User: The target is a DUF2383 domain-containing protein from Marinomonas, possibly just one domain of it, and the binder is a nanobody.

Target sequence: MTQSKATMPTYSEADARLMLDIFSISFDSSVANATLYARSTNTLEQHVFQRVATQYRALSDSLLSRLMSLPKDSGTMNVEAGYIAKAYLMALKSSNKHAPSRVMSVNRQSLKRIRKMLRRITDRAFVGWLSQYLAWIQLTLDHVQYQRNAMALEQLSSMG

Starting nanobody: DVQLVESGGGLVQAGGSLGLSCAASGTISSIAVVGWYRQAPGKQREMVATSLTERYTKYADSAKGRFTISRDNAKNTVYLQMNSLKPEDTAVYYCNYRSLVKKKGGTEYWGQGTQVTVSS

The predicted pose of the binder on its target:
Amino acid sequence: MTQSKATMPTYSEADARLMLDIFSISFDSSVANATLYARSTNTLEQHVFQRVATQYRALSDSLLSRLMSLPKDSGTMNVEAGYIAKAYLMALKSSNKHAPSRVMSVNRQSLKRIRKMLRRITDRAFVGWLSQYLAWIQLTLDHVQYQRNAMALEQLSSMG
Amino acid sequence: DVQLVESGGGLVQAGGSLGLSCAASGTISSIAVVGWYRQAPGKQREMVATSLTERYTKYADSAKGRFTISRDNAKNTVYLQMNSLKPEDTAVYYCNYRSLVKKKGGTEYWGQGTQVTVSS
């Protein structure tokens, strides 16, 4: 731990509540993508969901470390499921054929919600810091969607 | 101003249990990191368990599975239930409150500590 109160950030109450909500969404997203990774038998799917799980986990770990003023590796975290967890659970109950696309849809919904909350945060250093994580995740989600669209178009062409 | 009062320390045999509590006088923000730290003689103070709201907790690896932090926001009290105690858990245990929300009276408070001694 650092030595001084002067190194511990404080926020407005509105900002703090938004930051907690962003953490909750990030953590639930990491867990859901890791769950799909663990049960998938398709190599391409495994790589996608492992990457997305890693990205959301890096975000949630960094947020918790910042909010609790603790090193990232200072122990084991327990987190109760948040409100987005229900959407992920419903997607994960889908068949193995449909679950990947439905989890990706919830991933995009999660990122959209986080961006909406970030626009309301007034602490400018936090906004700048978090925006880099969000851009990193968005690029991954956009690339996966492009690949899925391209494969679907190829399948339609081969039928004709 | 906020004052923290720990209680529940004492002498216990290895394998035994103790419950610590830390009551806060005054108003504490519900958006606060609360925690238990310990310091054995000749060692640095170390985190044992922390909580940000009742939904987010973190435990040192040495405490996981044996210790449980909980909080009662209505009573402004935080608890540490310690089970399966070992001699290496012997230390002075301190509670800590740190508000995430800026407050005019200060944002971080420590208790004076309570001694826990685990005999073999």
């Amino acid at each position: 731990m650092t030595q001084s109160k002067a190194t511990m950030p404080t926020y407005s109450e509105a900002d703090a509540r938004l930051m907690l909500d962003i953490f909750s969404i990030s953590f639930d997203s990491s867990v859901a993508n890791a769950t799909l990774y663990a049960r998938s038998t398709n190599t391409l799917e495994q790589h996608v969901f492992q990457r997305v799980a890693t990205q959301y986990r890096a975000l949630s770990d960094s947020l918790l470390s910042r909010l609790m003023s603790l090193p990232k590796d200072s122990g084991t975290m327990n987190v109760e499921a948040g409100y987005i967890a229900k959407a992920y659970l419903m997607a994960l109950k889908s068949s193995n054929k449909h679950a990947p696309s439905r989890v990706m849809s919830v991933n995009r919904q999660s990122l959209k919600r986080i961006r909406k909350m970030l626009r309301r945060i007034t602490d400018r250093a936090f906004v700048g810091w978090l925006s880099q994580y969000l851009a990193w995740i968005q690029l991954t989600l956009d690339h996966v969607q492009y690949q899925r669209n391209a494969m679907a178009l190829e399948q339609l062409s081969s039928m004709g | 101003d906020v004052q923290l009062v720990e209680s529940g320390g004492g002498l216990v045999q290895a394998g035994g249990s103790l419950g610590l509590s830390c009551a806060a006088s005054g108003t504490i923000s519900s958006i606060a990191v609360v925690g238990w730290y310990r310091q054995a003689p000749g060692k640095q103070r170390e985190m044992v368990a922390t909580s940000l709201t009742e939904r987010y907790t973190k435990y040192a690896d040495s405490a996981k599975g044996r210790f449980t932090i909980s909080r009662d926001n209505a009573k402004n009290t935080v608890y540490l239930q310690m089970n399966s105690l070992k001699p290496e858990d012997t230390a002075v245990y301190y509670c800590n409150y740190r508000s995430l929300v800026k407050k005019k009276g200060g944002t971080e408070y420590w208790g004076q500590g309570t001694q826990v001694t685990v005999s073999s």

Where does the nanobody sit?

Model: All structures and binding outcomes here are computed, not measured. The site combines helices bearing target L20, F23, L67 and M68, a strand around N78, and a loop around Y11. The binder's CDR2 lies along the strand and against the helices, CDR3 follows the loop, and CDR1 touches the helices. Numbering is sequential along each chain, without an antibody scheme.

User: Each trial makes replacements in the binder and is compared with the incumbent, the best design so far. Suppose someone swaps in R55I, Y59S and K102F. Is that an upgrade for binding?

Model: No, a large predicted downgrade. In the incumbent, these residues pair backbone to backbone with target E80, T76 and Y11, respectively, and R55 also hydrogen-bonds to target S24. Isoleucine lacks a polar side chain for that bond, but the variant has no reliable placement, so the cause stays open.

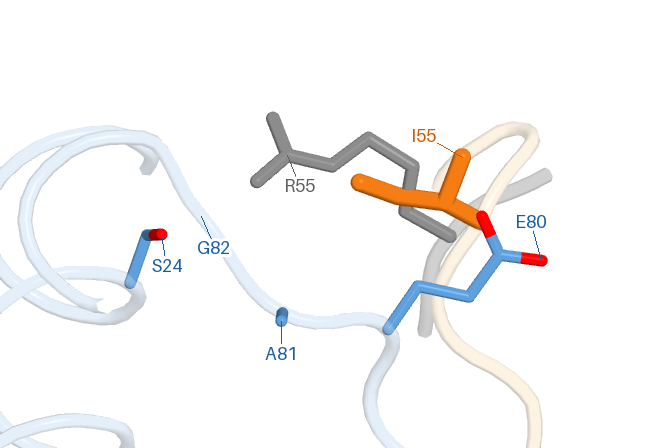
R55I overlaid on the incumbent's pose near target S24 and E80, with the old side chain gray, the new one orange and target residues blue. Each close-up shows one of several predicted models, with close polar atoms joined by dashes; the text goes by what most predictions agree on, which may be fewer bonds.

User: Would the S51E, R55H, Y56R variant outcompete the incumbent for the target?

Model: No, it is predicted to lose badly. In CDR2, S51 grazes target M68, R55 bonds to S24, and Y56 rests against L20, F23 and V79. Adding charges beside these greasy residues may be costly, though the variant's position is too uncertain to tell.

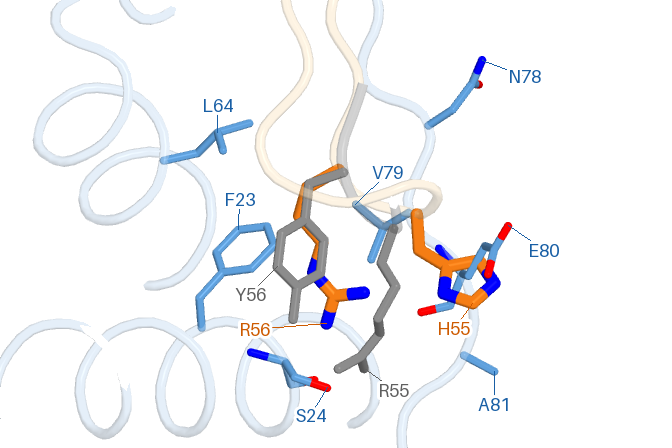
Y56R and R55H overlaid on the incumbent's pose near target F23, S24 and V79.

User: In what direction, if any, would T53I and V101R move binding?

Model: Sharply downward, in the prediction. T53 in CDR2 brushes target L20, and V101 in CDR3 leans on E13. Arginine might seem a natural partner for that glutamate, but no dependable complex emerges to support the idea.

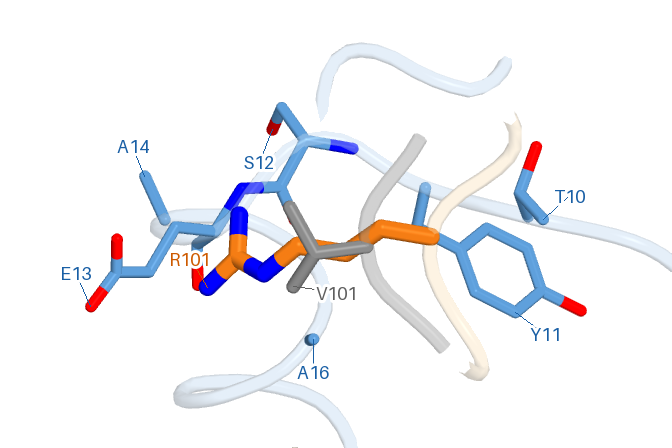
V101R overlaid on the incumbent's pose near target S12 and E13.

User: How's binding affected by T57S and Y59T?

Model: Positively, the prediction says, and both are carried forward. These CDR2 positions keep their backbone hydrogen bonds to target N78 and T76, which need no particular side chain. Binder K58 gains contact with target M68 and leaves G75, while K102 settles against Y11. The smaller side chains may let the strand seat better.

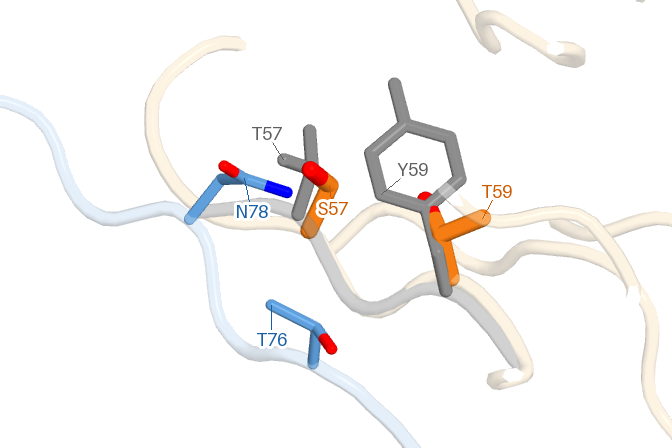
T57S and Y59T beside target T76 and N78.

User: Suppose K58N and E108T go in. Is that an upgrade?

Model: No, a steep computed downgrade. K58 lies against target L64 and M68 and hydrogen-bonds to S74 and the backbone of P71 and K72, while E108 in CDR3 touches M8. Short, polar asparagine may suit that greasy patch poorly, but there is no trustworthy structure to check.

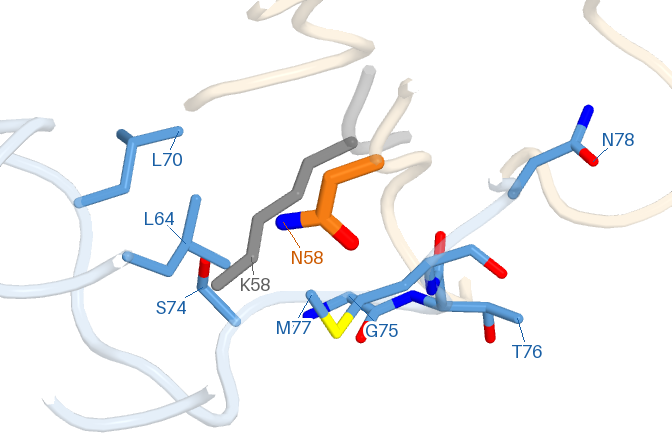
K58N near target L64, S74 and M77.

User: Would I31L, K104P and T107N outcompete the incumbent?

Model: Yes, the variant is predicted to win, and it becomes the incumbent. In CDR1, L31 keeps isoleucine's contacts with target A16 and R17 and adds E13. In CDR3, N107 sits against T10, which threonine only skims, while binder K102 loses some contact with T10 and Y11. Position 104 has no steady partner either way, though proline might stiffen the loop. The credit cannot be divided.

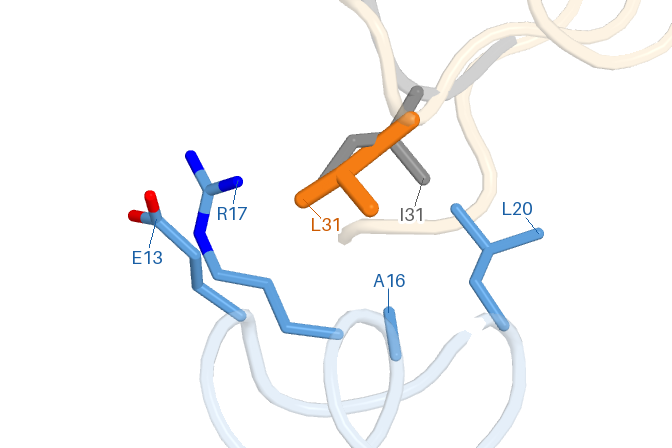
I31L beside target E13, A16 and R17.

User: Which way would S57T and R98S move binding?

Model: Far downward, as modelled, with no credible placement. S57 pairs with target N78, as the starting threonine does, so suspicion falls more on R98S. That CDR3 arginine touches target M8 and hydrogen-bonds to S69 and the backbone of L67 and M68, a span serine is probably too short to cover.

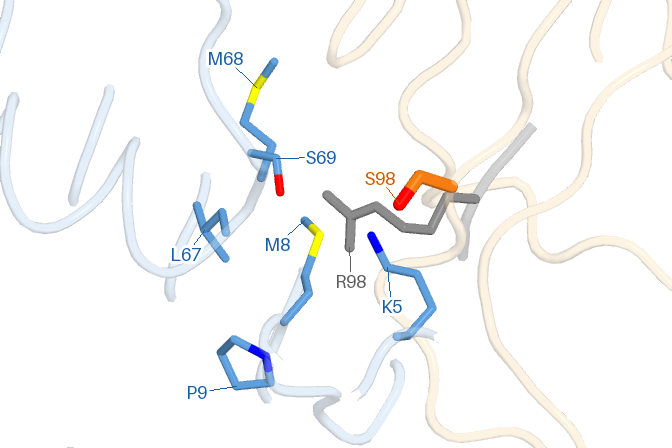
R98S near target M8, L67, M68 and S69.

User: How's binding affected by S51T and Y56Q?

Model: Negatively, by prediction. Position 51 still only grazes target M68, and Q56 keeps tyrosine's neighbors, F23 and V79, while binder K58 loses L64. A polar amide may cover those hydrophobic residues less well than a ring.

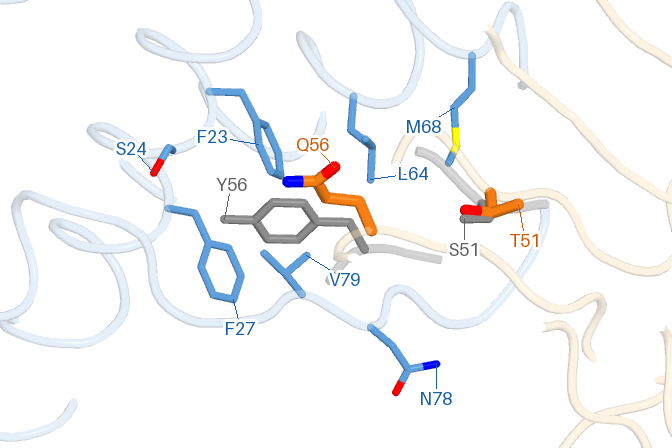
Y56Q and S51T near target F23, M68 and V79.

User: Suppose someone swaps in V33L and K58V. An upgrade?

Model: Yes, a predicted upgrade, and both stay. L33 in CDR1 keeps valine's contact with target M68. V58 retains L64, M68 and M77 but gives up lysine's hydrogen bonds, suggesting that nonpolar contact matters more here. Binder M47 and T50 leave target L70, T50 meets M68, L52 reaches L64, and R55 pairs with the backbone of G82.

In this new incumbent, CDR2 sits farther along the target strand, with S57 opposite E80 and T59 opposite N78. Binder R55 also forms a salt bridge with target D28.

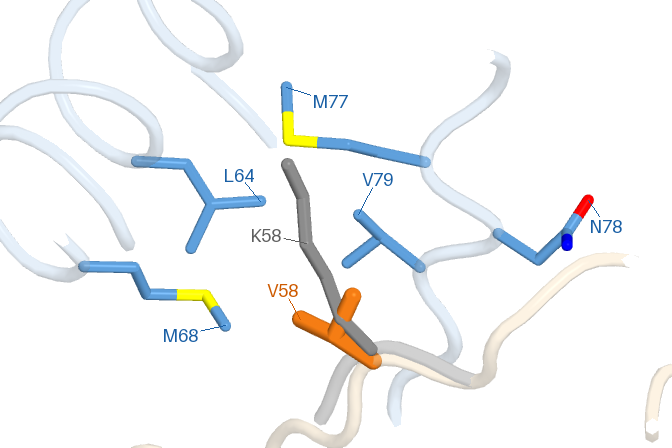
K58V near target L64, M68 and M77, with the previous binder overlaid on the new pose.

User: Would L31V, Y56V and L100I outcompete the incumbent?

Model: No, they are expected to lose heavily. The incumbent's Y56 lies against target F23, S24, F27 and A81 and hydrogen-bonds to D28 and the S24 backbone, whereas valine reaches only F23 and V79. V31 trades E13 and A16 for L20. I100 in CDR3 touches A16 but loses leucine's contacts with L20 and L67 and its backbone bond to Y11. The binder shifts, and R55 loses its salt bridge.

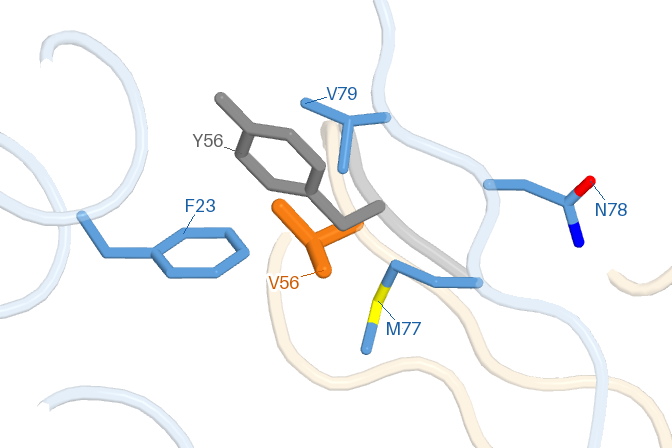
Y56V near target F23 and V79, with the incumbent overlaid on the variant's pose.

User: In what direction would L100G and E108D move binding?

Model: Steeply downward, in the prediction, and the binder's position becomes uncertain. E108 has no steady partner in the incumbent, whereas L100 links target Y11, L20 and L67. Glycine removes that hydrophobic side chain and loosens the backbone, making it the likelier cause.

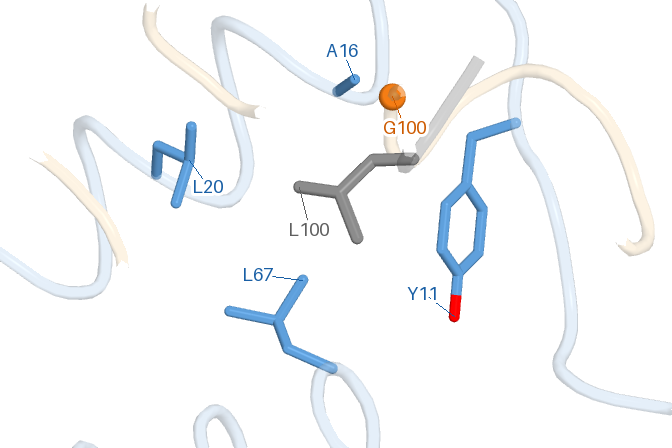
L100G overlaid on the incumbent's pose near target Y11, L20 and L67.

User: How's binding affected by T50M and N107Q?

Model: Negatively, as computed. The longer side chains keep the same partners, target M68 for position 50 and T10 for position 107, and binder Y56 adds V79. These contacts don't explain the decline.

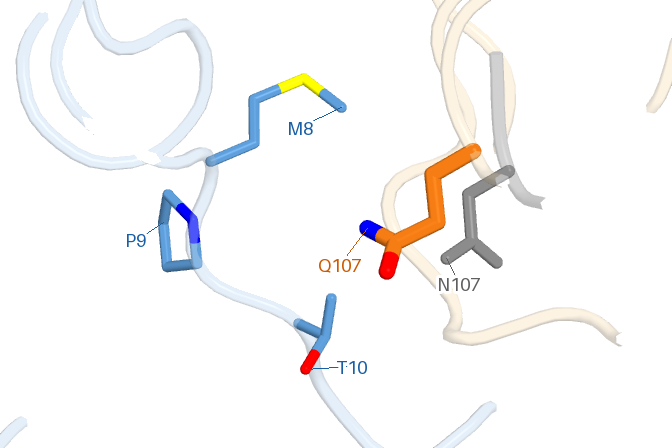
N107Q beside target M8, P9 and T10.

User: Suppose Y56R and E108I go in. Is that an upgrade?

Model: No, a large modelled downgrade. R56 hydrogen-bonds to target S24 and forms a salt bridge with D28, but loses the ring's contacts with F23, F27 and A81. Meanwhile binder R55 loses its own bridge to D28, so the arginines may be competing. I108 gains target M8 and binder R98 adds hydrogen bonds, evidently without compensating.

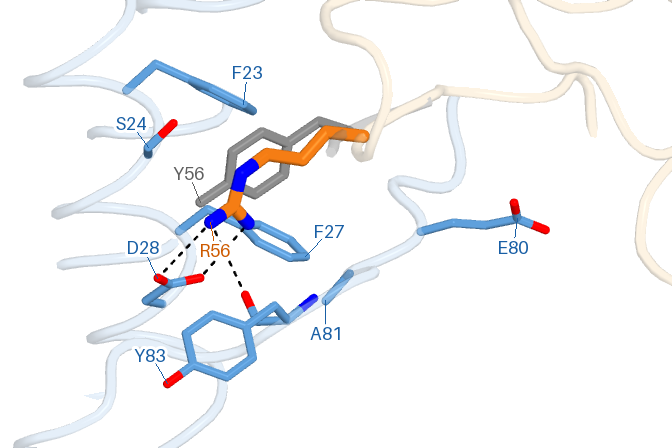
Y56R near target F23, S24, F27 and D28.

User: Would S30T and S99F outcompete the incumbent?

Model: No, they are predicted to lose by a wide margin. Position 30 in CDR1 loses its faint contact with target R17 and L20, and F99 in CDR3 skims T10 just as serine does. Farther away, binder R55 pairs with target E80 instead of G82, and Y56 loses A81. That suggests CDR2 slips back, though the local contacts don't show why.

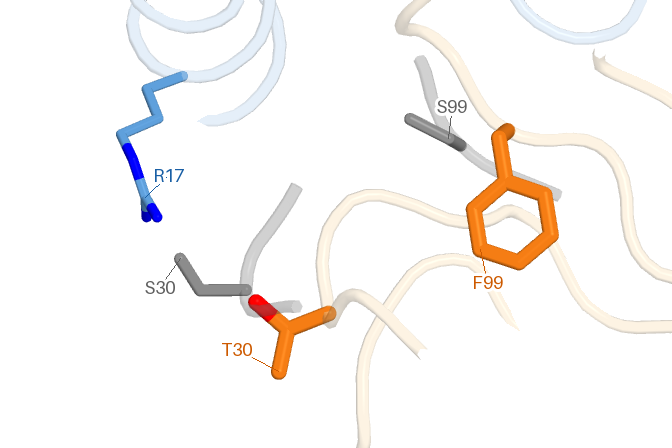
S30T and S99F, with target R17.

User: Which way would Y56I and K102T move binding?

Model: Downward, by prediction. T102 keeps the backbone bond to target Y11 and adds a hydrogen bond to T10. I56 contacts F23, L64 and V79 but loses F27 and tyrosine's hydrogen bonds. The binder shifts and R55 leaves D28, so hydrophobicity alone seems insufficient at position 56.

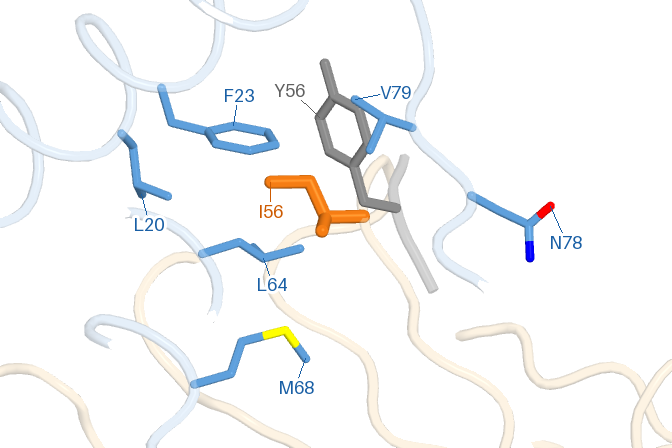
Y56I near target F23, L64 and V79, with the incumbent overlaid on the variant's pose.

User: How's binding affected by Y56M and R98F?

Model: Very negatively, as modelled. M56 still reaches target F23, S24 and F27 but lacks tyrosine's hydrogen bonds, and F98 keeps M8 while losing M68. The pose shifts, taking binder R55 from target G82 and Y83 to E80. Either replacement could be responsible.

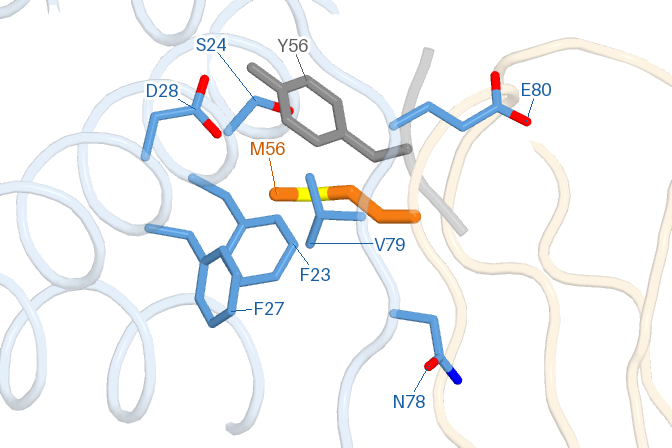
Y56M near target F23, S24 and F27.

User: Suppose someone swaps in S30L, T53V and R55L. An upgrade?

Model: No, a major predicted downgrade. L30 has no steady partner, and V53 holds target L20 more loosely than threonine. Uncharged L55 gives up D28, G82, Y83 and I84, settling by F23, S24 and E80 as the binder shifts. Losing arginine's polar anchoring is a plausible cause.

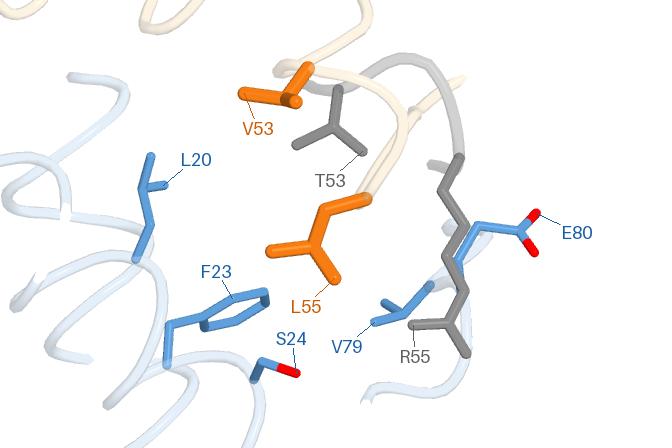
R55L and T53V near target L20, F23 and S24, with the incumbent overlaid on the variant's pose.

User: Which design is best overall?

Model: The one carrying I31L, V33L, T57S, K58V, Y59T, K104P and T107N. It is predicted to bind far better than the start, with a confidently modelled interface.

Its sequence: DVQLVESGGGLVQAGGSLGLSCAASGTISSLALVGWYRQAPGKQREMVATSLTERYSVTADSAKGRFTISRDNAKNTVYLQMNSLKPEDTAVYYCNYRSLVKKPGGNEYWGQGTQVTVSS

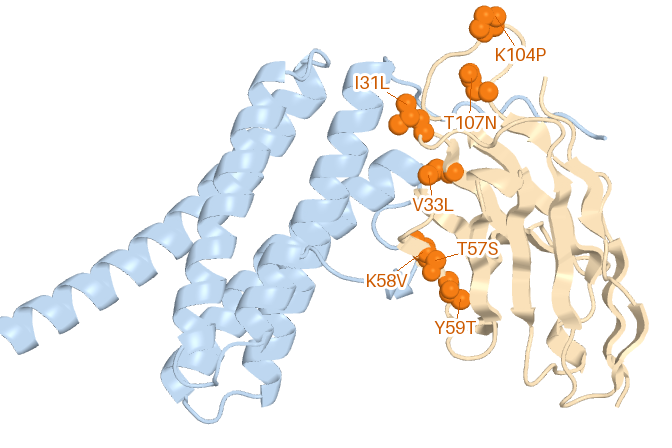
The whole final complex, with the target pale blue, the binder pale orange and side chains that differ from the start as orange spheres.

User: What does this target want from a binder?

Model: The predictions favor a CDR2 that pairs with the target strand while covering the helices, although replacements always come in groups, so individual preferences are inferences. Small serine and threonine at binder positions 57 and 59 accompany backbone pairing with target E80 and N78. Valine at 58 and leucines at 33 and 52 cover the hydrophobic patch around target L64 and M68. Position 55 favors arginine, which reaches D28, and position 56 favors tyrosine, with a ring for F23 and F27 and a hydroxyl for hydrogen bonding.

Elsewhere, the predictions favor leucine at 31 against target E13, A16 and R17, a long arginine at 98 spanning M8 and M68, and leucine at 100 against L20 and L67, with the backbones of 100 and 102 bonded to Y11. They argue against replacing R55, Y56, R98 or L100, and against adding bulk at 30, 50 or 99. An extra hydrogen bond or salt bridge appears to be a poor trade when those central contacts are lost.